# Mutating a nanobody against a Leeia esterase

The target is an esterase from Leeia, or possibly one domain of it: MMMAANRLFIFLHGVGDSAAGMRGFANHFAAQFPDVAIEVPDGTLPMGPHGGRQWFPIQGVTEENRPSRVAEGLPAVVSLIKAAQAKYQVAAKDTVLIGFSQGTIMSLATVVAHPELVGAVIGFSGRFAELPSSISTETKIHLLHGEADPVMPVMLAKQAYAQLQSLGASVTLDTEPGVAHHIGAGLFQKAIGYLTV

The starting nanobody, numbered sequentially like the target: QVQLVESGGGLVQAGGSLRLSCAASGFDFIYANMYWYRQAPGKEREWVAAIASSFGSTRYADSVKGRFTISRDNAKNTVYLQMNSLKPEDTAVYYCNVDVLREGLTLEEYWGQGTQVTVSA

Backbone model:
């Protein structure tokens, strides 16, 4: 019998990155939580010949087509979550999605479309493709964002937070001055804090 | 305004080495994935190497693995391609390429003008 992990962290990288690129970041979490299973999948789609990965096609994306592209990419993300849960024998309530950028977009879309699939989202530097009309009140959502992000303006995180609050979600928003489109040390520490039970 | 300026090309004998440079400006270099492509006469442009912005991971086409090394210097906004054990089939125009992430998480692609590499038998 495999020794059961208490929780499962699934890391969803940013567009153009990969499991290999995300591994170092995931290892910082593994060092803090040695009893947690760690899954670092590649993005479900190729992004050109160079080996970079994505979760939905970024080329030609617009505000108008992003929701449909996310919806089309979502079944594959749901499948990898379920496969990881089965592999490690970890229940939905003990599963945490940890996303960055495009990975956060998919993490948020997952918990909107599939309530009860995971217990928590740690969403770095992301946004909703489309602001939700409903959300489970049981899912814990932690949004973490750099105030100086020129790629994902912090207003997108503030809009997501306001909408989720209006729906009664369990949601937090942390921002860090001087942080652009990357994960600042203060934001990393906040994420560790939220995951410390 | 985005600019990519390649340099370091030239004529070299088979077995020799060259180091290409691509000086980049007009975007946030540290958040960009950088690529080298090449195009031989009469052939389609092909990918050669990639270096990611996050954690600096590198990837290579099979035809150049073990011979070419991509690297970046974020302080100089420059990406390099160290080409060792050069072969006549490496003869091509080498292009620097970048995918720049823009507001709202959109993508813009830019290319340099290229630098000629010629490997003589």
């Amino acid at each position: 019998m495999m020794m059961a992990a208490n929780r499962l962290f699934i890391f969803l990288h940013g567009v153009g990155d990969s499991a290999a690129g995300m591994r170092g970041f995931a290892n910082h979490f593994a060092a803090q939580f040695p009893d947690v299973a760690i899954e670092v999948p590649d993005g479900t789609l190729p992004m050109g010949p160079h080996g970079g990965r994505q979760w939905f096609p970024i080329q030609g994306v617009t505000e108008e087509n992003r929701p449909s592209r996310v919806a089309e990419g979502l079944p594959a993300v749901v499948s990898l979550i379920k496969a990881a849960q089965a592999k490690y024998q970890v229940a939905a309530k003990d599963t945490v999605l940890i996303g960055f950028s495009q990975g956060t977009i998919m993490s948020l879309a997952t918990v909107v479309a599939h309530p009860e699939l995971v217990g928590a989202v740690i969403g770095f530097s992301g946004r909703f493709a489309e602001l939700p009309s409903s959300i489970s009140t049981e899912t814990k959502i932690h949004l973490l964002h750099g105030e100086a992000d020129p790629v994902m303006p912090v207003m997108l995180a503030k809009q997501a937070y306001a909408q989720l609050q209006s729906l009664g979600a369990s949601v937090t928003l942390d921002t860090e001055p001087g942080v652009a489109h990357h994960i600042g040390a203060g934001l990393f520490q906040k994420a560790i804090g939220y995951l410390t039970v | 305004q985005v600019q990519l300026v390649e340099s370091g090309g030239g004529l070299v004998q088979a077995g020799g080495s060259l180091r290409l440079s691509c000086a980049a400006s007009g975007f946030d270099f540290i958040y960009a994935n950088m690529y080298w492509y090449r195009q031989a006469p009469g052939k389609e442009r092909e990918w050669v190497a990639a270096i990611a912005s996050s954690f600096g991971s590198t990837r290579y086409a099979d035809s150049v693995k073990g011979r070419f090394t991509i690297s970046r210097d974020n302080a100089k906004n420059t990406v390099y391609l160290q080409m060792n054990s050069l072969k006549p089939e490496d003869t091509a125009v080498y292009y620097c390429n970048v995918d720049v992430l823009r507001e709202g998480l959109t993508l813009e692609e830019y290319w340099g003008q290229g630098t000629q590499v010629t490997v003589s038998a």

All structures and binding changes here are computed predictions, not experimental observations.

## Design 1: Phe55Val and Leu107Phe

What Phe55Val and Leu107Phe do together is sharply reduce predicted binding. In the starting baseline, CDR2's Phe55 rests against the target's Phe25, and CDR3's Leu107 against its Met47 and Ile58. The model cannot place the mutant reliably, so either change in hydrophobic shape could be responsible.

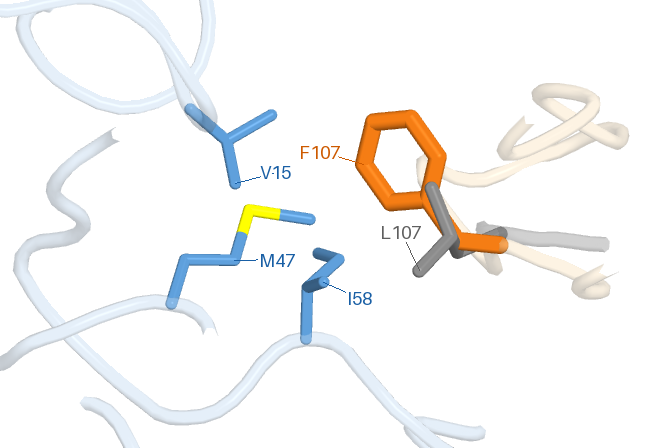
Leu107Phe near the target's Val15, Met47 and Ile58, with the old side chain gray, the new one orange and target residues blue. The close-ups each come from a single predicted structure, whose polar contacts are dashed; the text follows the consensus of the predictions, so the two can differ.

## Design 2: Tyr35Arg and Asp99Tyr

Think of Tyr35Arg with Asp99Tyr as a major downgrade to predicted binding. CDR1's Tyr35 lies against the target's His50, while CDR3's Asp99 only grazes that histidine and Met47. No dependable complex emerges, leaving the new contacts unknown.

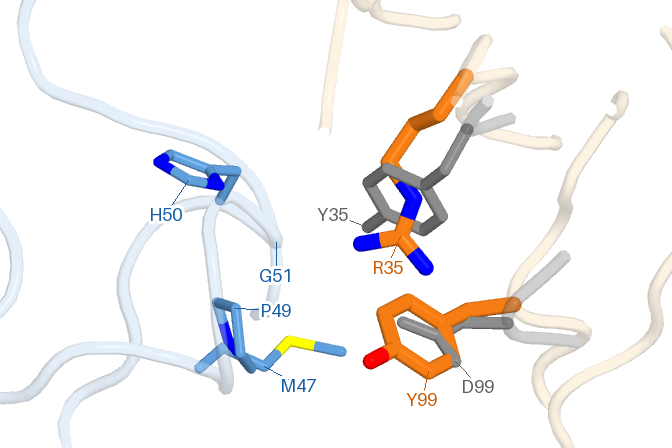
Tyr35Arg and Asp99Tyr beside the target's Met47, Pro49, His50 and Gly51.

## Design 3: Asp99Phe

Introduced into the baseline, Asp99Phe produces a large loss in computed binding. Again the docking is uncertain. Since Asp99 hardly reaches the target, it may instead support CDR3's shape, or occupy a space too small for a ring.

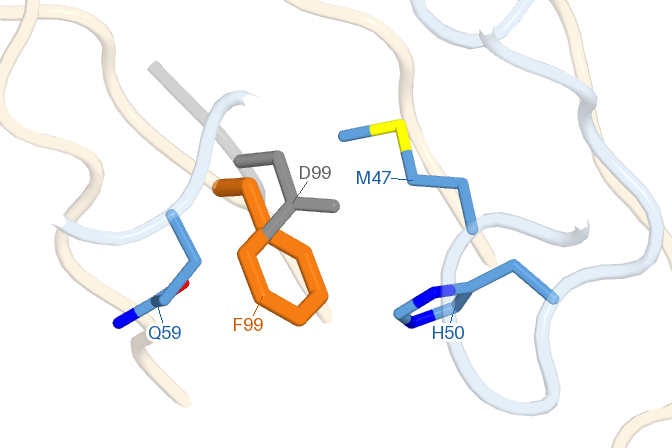
Asp99Phe with the target's Met47, His50 and Gln59.

## Design 4: Ala52Val and Glu103Pro

Per the model, Ala52Val with Glu103Pro enhances recognition of the target. In CDR2, Val52 reaches the target's Asp17, where alanine had no stable contact. Pro103 keeps glutamate's contact with the target's Pro153 and may stiffen CDR3. Either could outweigh the binder's Leu107 losing touch with Met47. Both join the baseline.

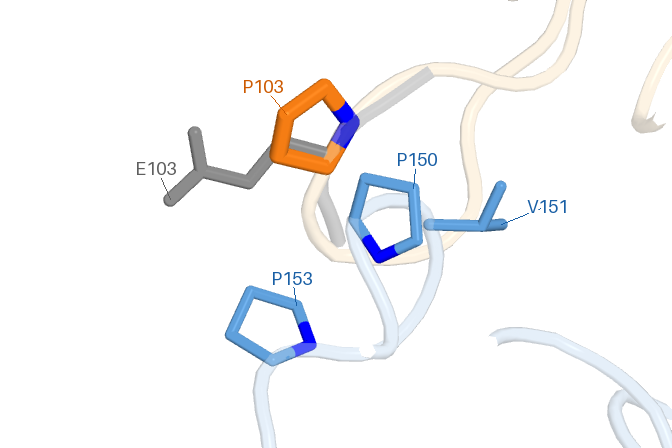
Glu103Pro next to the target's Pro150, Val151 and Pro153.

## Design 5: Arg102Val

What Arg102Val does, basically, is cut predicted binding steeply. Both side chains merely brush the target's Val151, so the contacts do not explain the loss. The baseline keeps arginine.

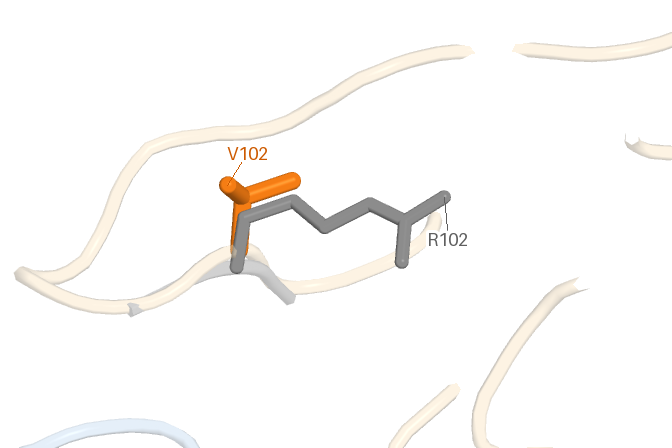
Arg102Val, with no target residue near enough to draw.

## Design 6: Leu101Tyr

Think of Leu101Tyr as an upgrade to modelled binding. In the current baseline, this CDR3 leucine contacts the target's Val151, whereas tyrosine spans both Val151 and Val15. Its ring plausibly covers this hydrophobic patch more fully. Tyr101 is carried forward.

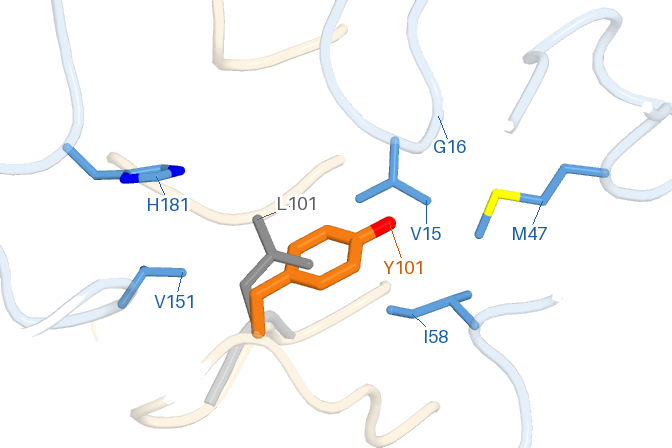
Leu101Tyr among target residues including Val15, Ile58 and Val151.

## Design 7: Tyr35His

Introduced into the baseline, Tyr35His produces a heavy loss in predicted binding. Histidine still meets the target's His50, so no missing contact accounts for it. The smaller, more polar ring may fill the space less well, and Tyr35 stays.

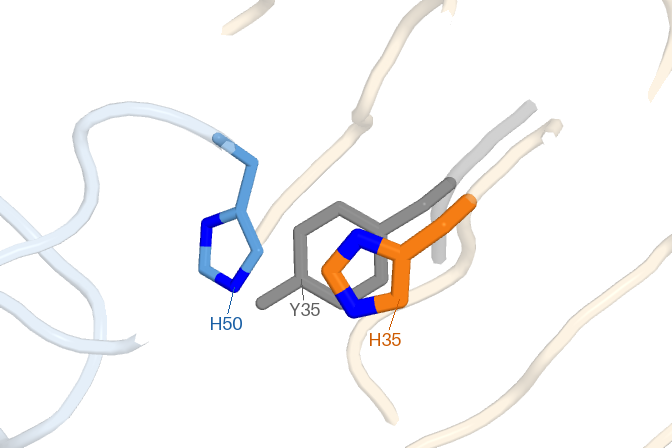
Tyr35His beside the target's His50.

## Design 8: Phe29Val and Tyr31Glu

Per the model, Phe29Val with Tyr31Glu improves recognition. Both are in CDR1, where neither residue at 29 consistently touches the target. Glu31 retains tyrosine's contacts with the target's Pro150 and His181, gives up Val151 and Ala180, and hydrogen-bonds to His182, a natural partner for a carboxylate.

Elsewhere, the binder's Ile30 settles against His182, while its Asn33 and Arg59 gain hydrogen bonds to the target's Val15 backbone and His50, respectively. The mutations share the credit and enter the baseline together.

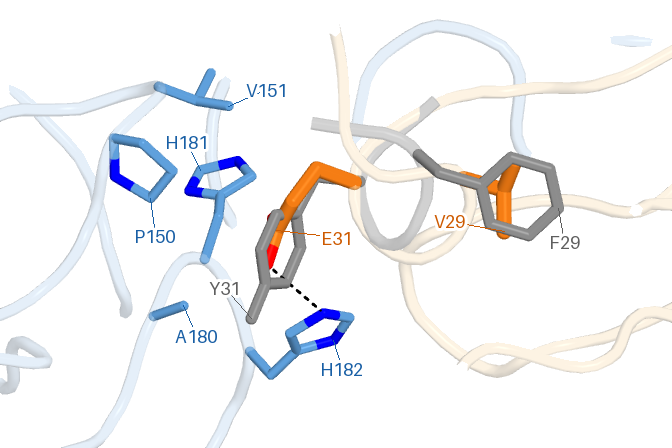
Tyr31Glu and Phe29Val, with the target's Pro150, Val151, Ala180, His181 and His182.

## Design 9: Val52Thr and Tyr101Leu

What Val52Thr and Tyr101Leu do is greatly weaken predicted binding. Thr52 still touches the target's Asp17, but Leu101 loses Val15, consistent with design 6. The binder's Ile30 and Glu31 also release His182, although its Ser57 picks up the target's Gly21. Threonine's own effect cannot be separated out.

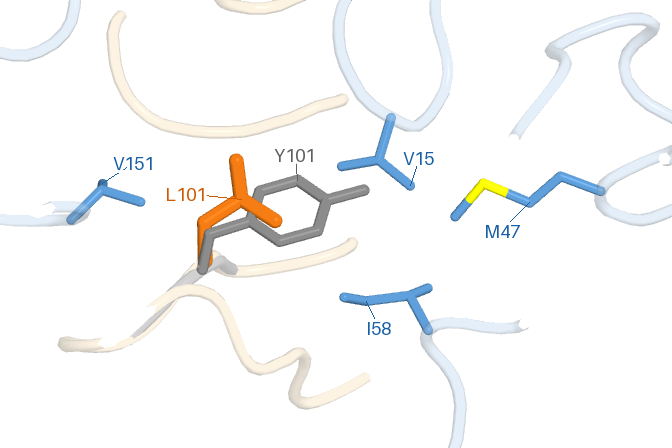
Tyr101Leu near the target's Val15, Met47, Ile58 and Val151.

## Design 10: Val52Asp and Gly104Trp

Think of Val52Asp with Gly104Trp as a severe downgrade to computed binding. Asp52 puts a negative charge beside the target's Asp17, probably repelling it. In CDR3, Gly104 makes backbone hydrogen bonds to the target's Arg66, Arg127 and Val151. Tryptophan adds contact with Pro153 and Leu156 but forfeits the Arg127 bond. CDR1 also loses hold of His182. Neither mutation is kept.

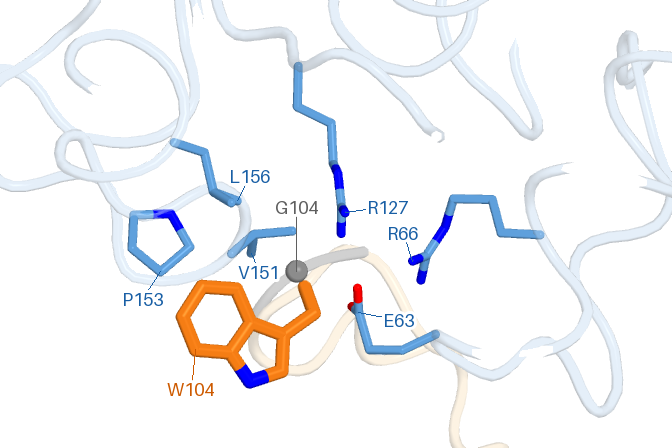
Gly104Trp among target residues including Arg66, Arg127, Pro153 and Leu156.

## Design 11: Phe55Tyr and Thr106Ser

Introduced into the baseline, Phe55Tyr and Thr106Ser produce a large predicted loss in binding. Phe55 now nestles among the target's Met22, Phe25 and Ile183. Tyrosine trades Ile183 for Asp17, perhaps because its hydroxyl suits that nonpolar spot poorly. Ser106, lacking threonine's methyl group, only skims the target's Val61. Hydrogen bonds from the binder's Ser54 to Asp17 and Glu31 to His182 also disappear.

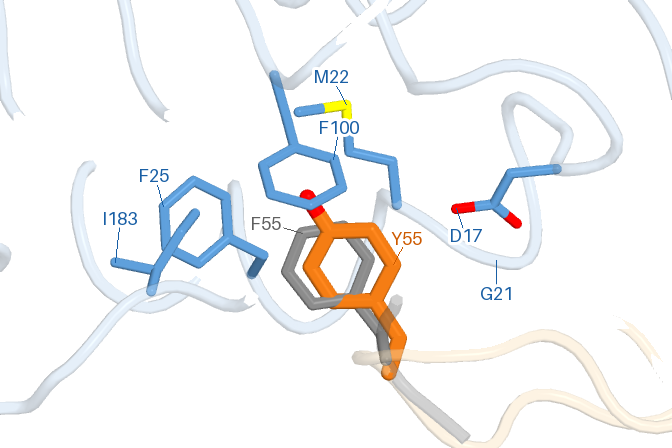
Phe55Tyr with target residues including Asp17, Met22, Phe25 and Ile183.

## Design 12: Glu31Val and Phe55Ile

Per the model, Glu31Val with Phe55Ile impairs recognition. Val31 touches the target's Pro150 and Val151, but leaves His181 and cannot replace the side-chain hydrogen bond to His182. Ile55 abandons the target's hydrophobic cluster for Asp17 and Gly21, and the binder's Ser54 loses its bond to Asp17. Both mutations may contribute, and the baseline stands.

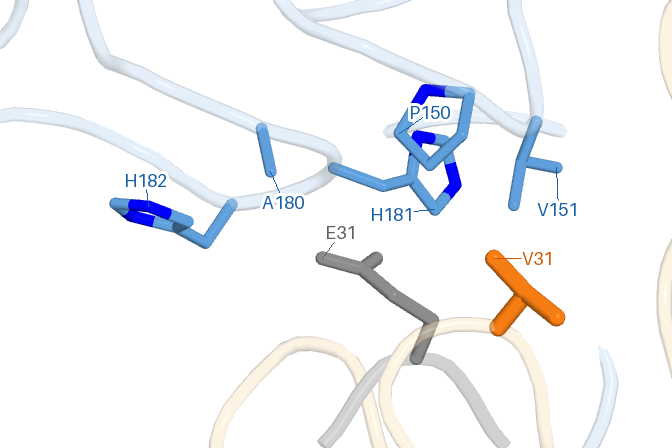
Glu31Val near the target's Pro150, Val151, Ala180, His181 and His182.

## Design 13: Asp99Asn and Gly104Tyr

What Asp99Asn and Gly104Tyr do is lower predicted binding drastically. Asn99 remains at the interface's margin. Tyr104 reaches the target's Glu63, Pro153 and Leu156 but, like tryptophan, loses the Arg127 bond. The binder's neighboring Leu105 and Thr106 let go of the target's Arg66 and Val61, respectively. Bulk at 104 may displace the loop, though removing the charge at 99 could also matter.

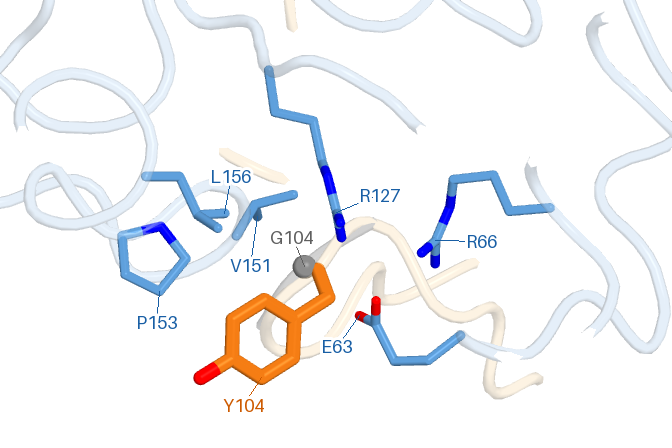
Gly104Tyr with target residues including Glu63, Arg66, Arg127, Pro153 and Leu156.

## Design 14: Val52Leu and Tyr101Trp

Think of Val52Leu with Tyr101Trp as a steep downgrade to predicted binding. Both enlarge side chains that already meet the target, at Asp17 and at Val15 and Val151, respectively. Crowding is plausible, but the modelled complex is too uncertain to show it.

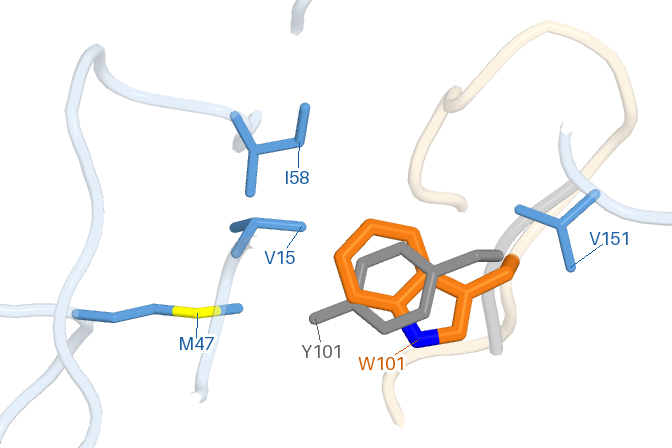
Tyr101Trp beside the target's Val15, Met47, Ile58 and Val151.

## Design 15: Arg102His and Leu105Phe

Introduced into the baseline, Arg102His and Leu105Phe produce a loss in computed binding. His102, like arginine, scarcely meets the target. Phe105 preserves leucine's backbone bonds and its contacts with the target's Ile58, Gln102 and Met152, adding Val15, Ile105 and Val151. Yet CDR1 loses His182. The extra bulk may shift the binder, or replacing Arg102 may be costly, as in design 5.

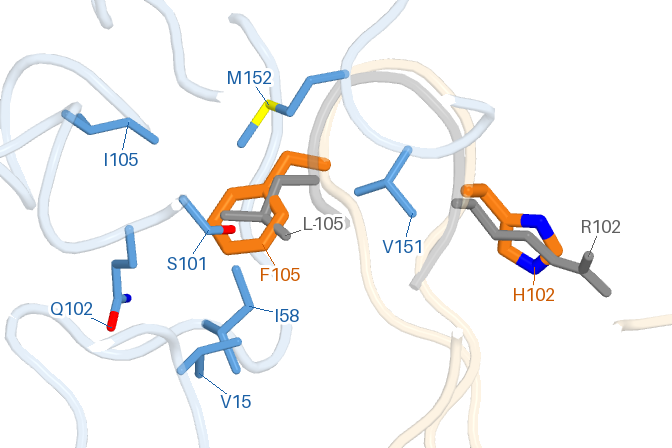
Leu105Phe and Arg102His, with target residues including Val15, Ile58, Gln102, Ile105 and Met152.

## Design 16: Val52Tyr

Per the model, Val52Tyr badly impairs recognition. Tyrosine leaves the target's Asp17 to lie against Gly16 and Gly52, hydrogen-bonding to His50 and the Gly52 backbone. Meanwhile, the binder's Arg59 loses its bond to the His50 side chain, and Glu31 its bond to His182. The new bonds apparently fail to repay that disruption.

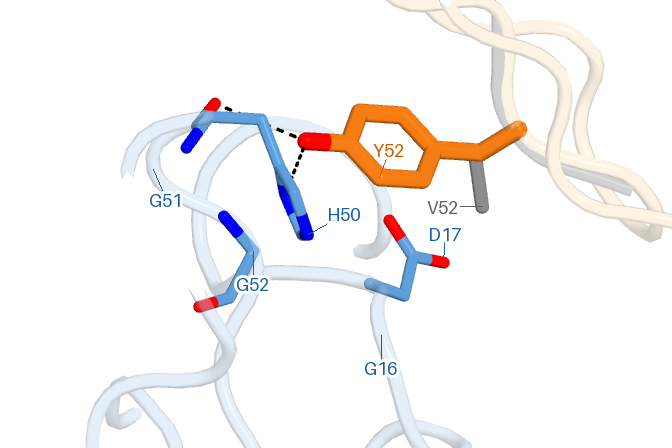
Val52Tyr with the target's Gly16, Asp17, His50, Gly51 and Gly52.

## What this target wants

The best overall is design 8, carrying Phe29Val, Tyr31Glu, Ala52Val, Leu101Tyr and Glu103Pro. It has a confidently modelled interface and is predicted to bind far better than the start.

Its sequence: QVQLVESGGGLVQAGGSLRLSCAASGFDVIEANMYWYRQAPGKEREWVAAIVSSFGSTRYADSVKGRFTISRDNAKNTVYLQMNSLKPEDTAVYYCNVDVYRPGLTLEEYWGQGTQVTVSA

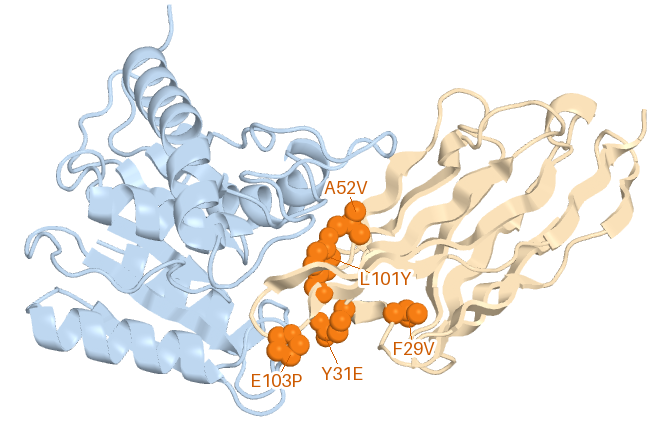
The final complex, with the target pale blue, the binder pale orange and mutated side chains as orange spheres.

In CDR3, the predictions favor Tyr101 across the target's Val15 and Val151, Pro103 against Pro153, and glycine at 104, whose backbone bonds to Arg66, Arg127 and Val151. The binder's Leu105, Thr106 and Leu107 supply moderately sized side chains for the surface around the target's Ile58, Val61 and Met152.

In CDR2, they favor compact, uncharged Val52 beside the target's Asp17, Ser54 hydrogen-bonding to it, and nonpolar, aromatic Phe55 against Met22, Phe25 and Ile183. CDR1's Glu31 offers a hydrogen-bond partner to the target's His182, while the binder's Tyr35, Tyr37, Trp47 and Arg59 hold the target's Pro49–Gly51 loop.

The predictions argue against bulk or negative charge at binder position 52, large rings at 104, and replacing Tyr35, Asp99 or Arg102, though some of this evidence comes only from paired mutations. They favor side chains that add contact while preserving the hydrogen bonds already in place.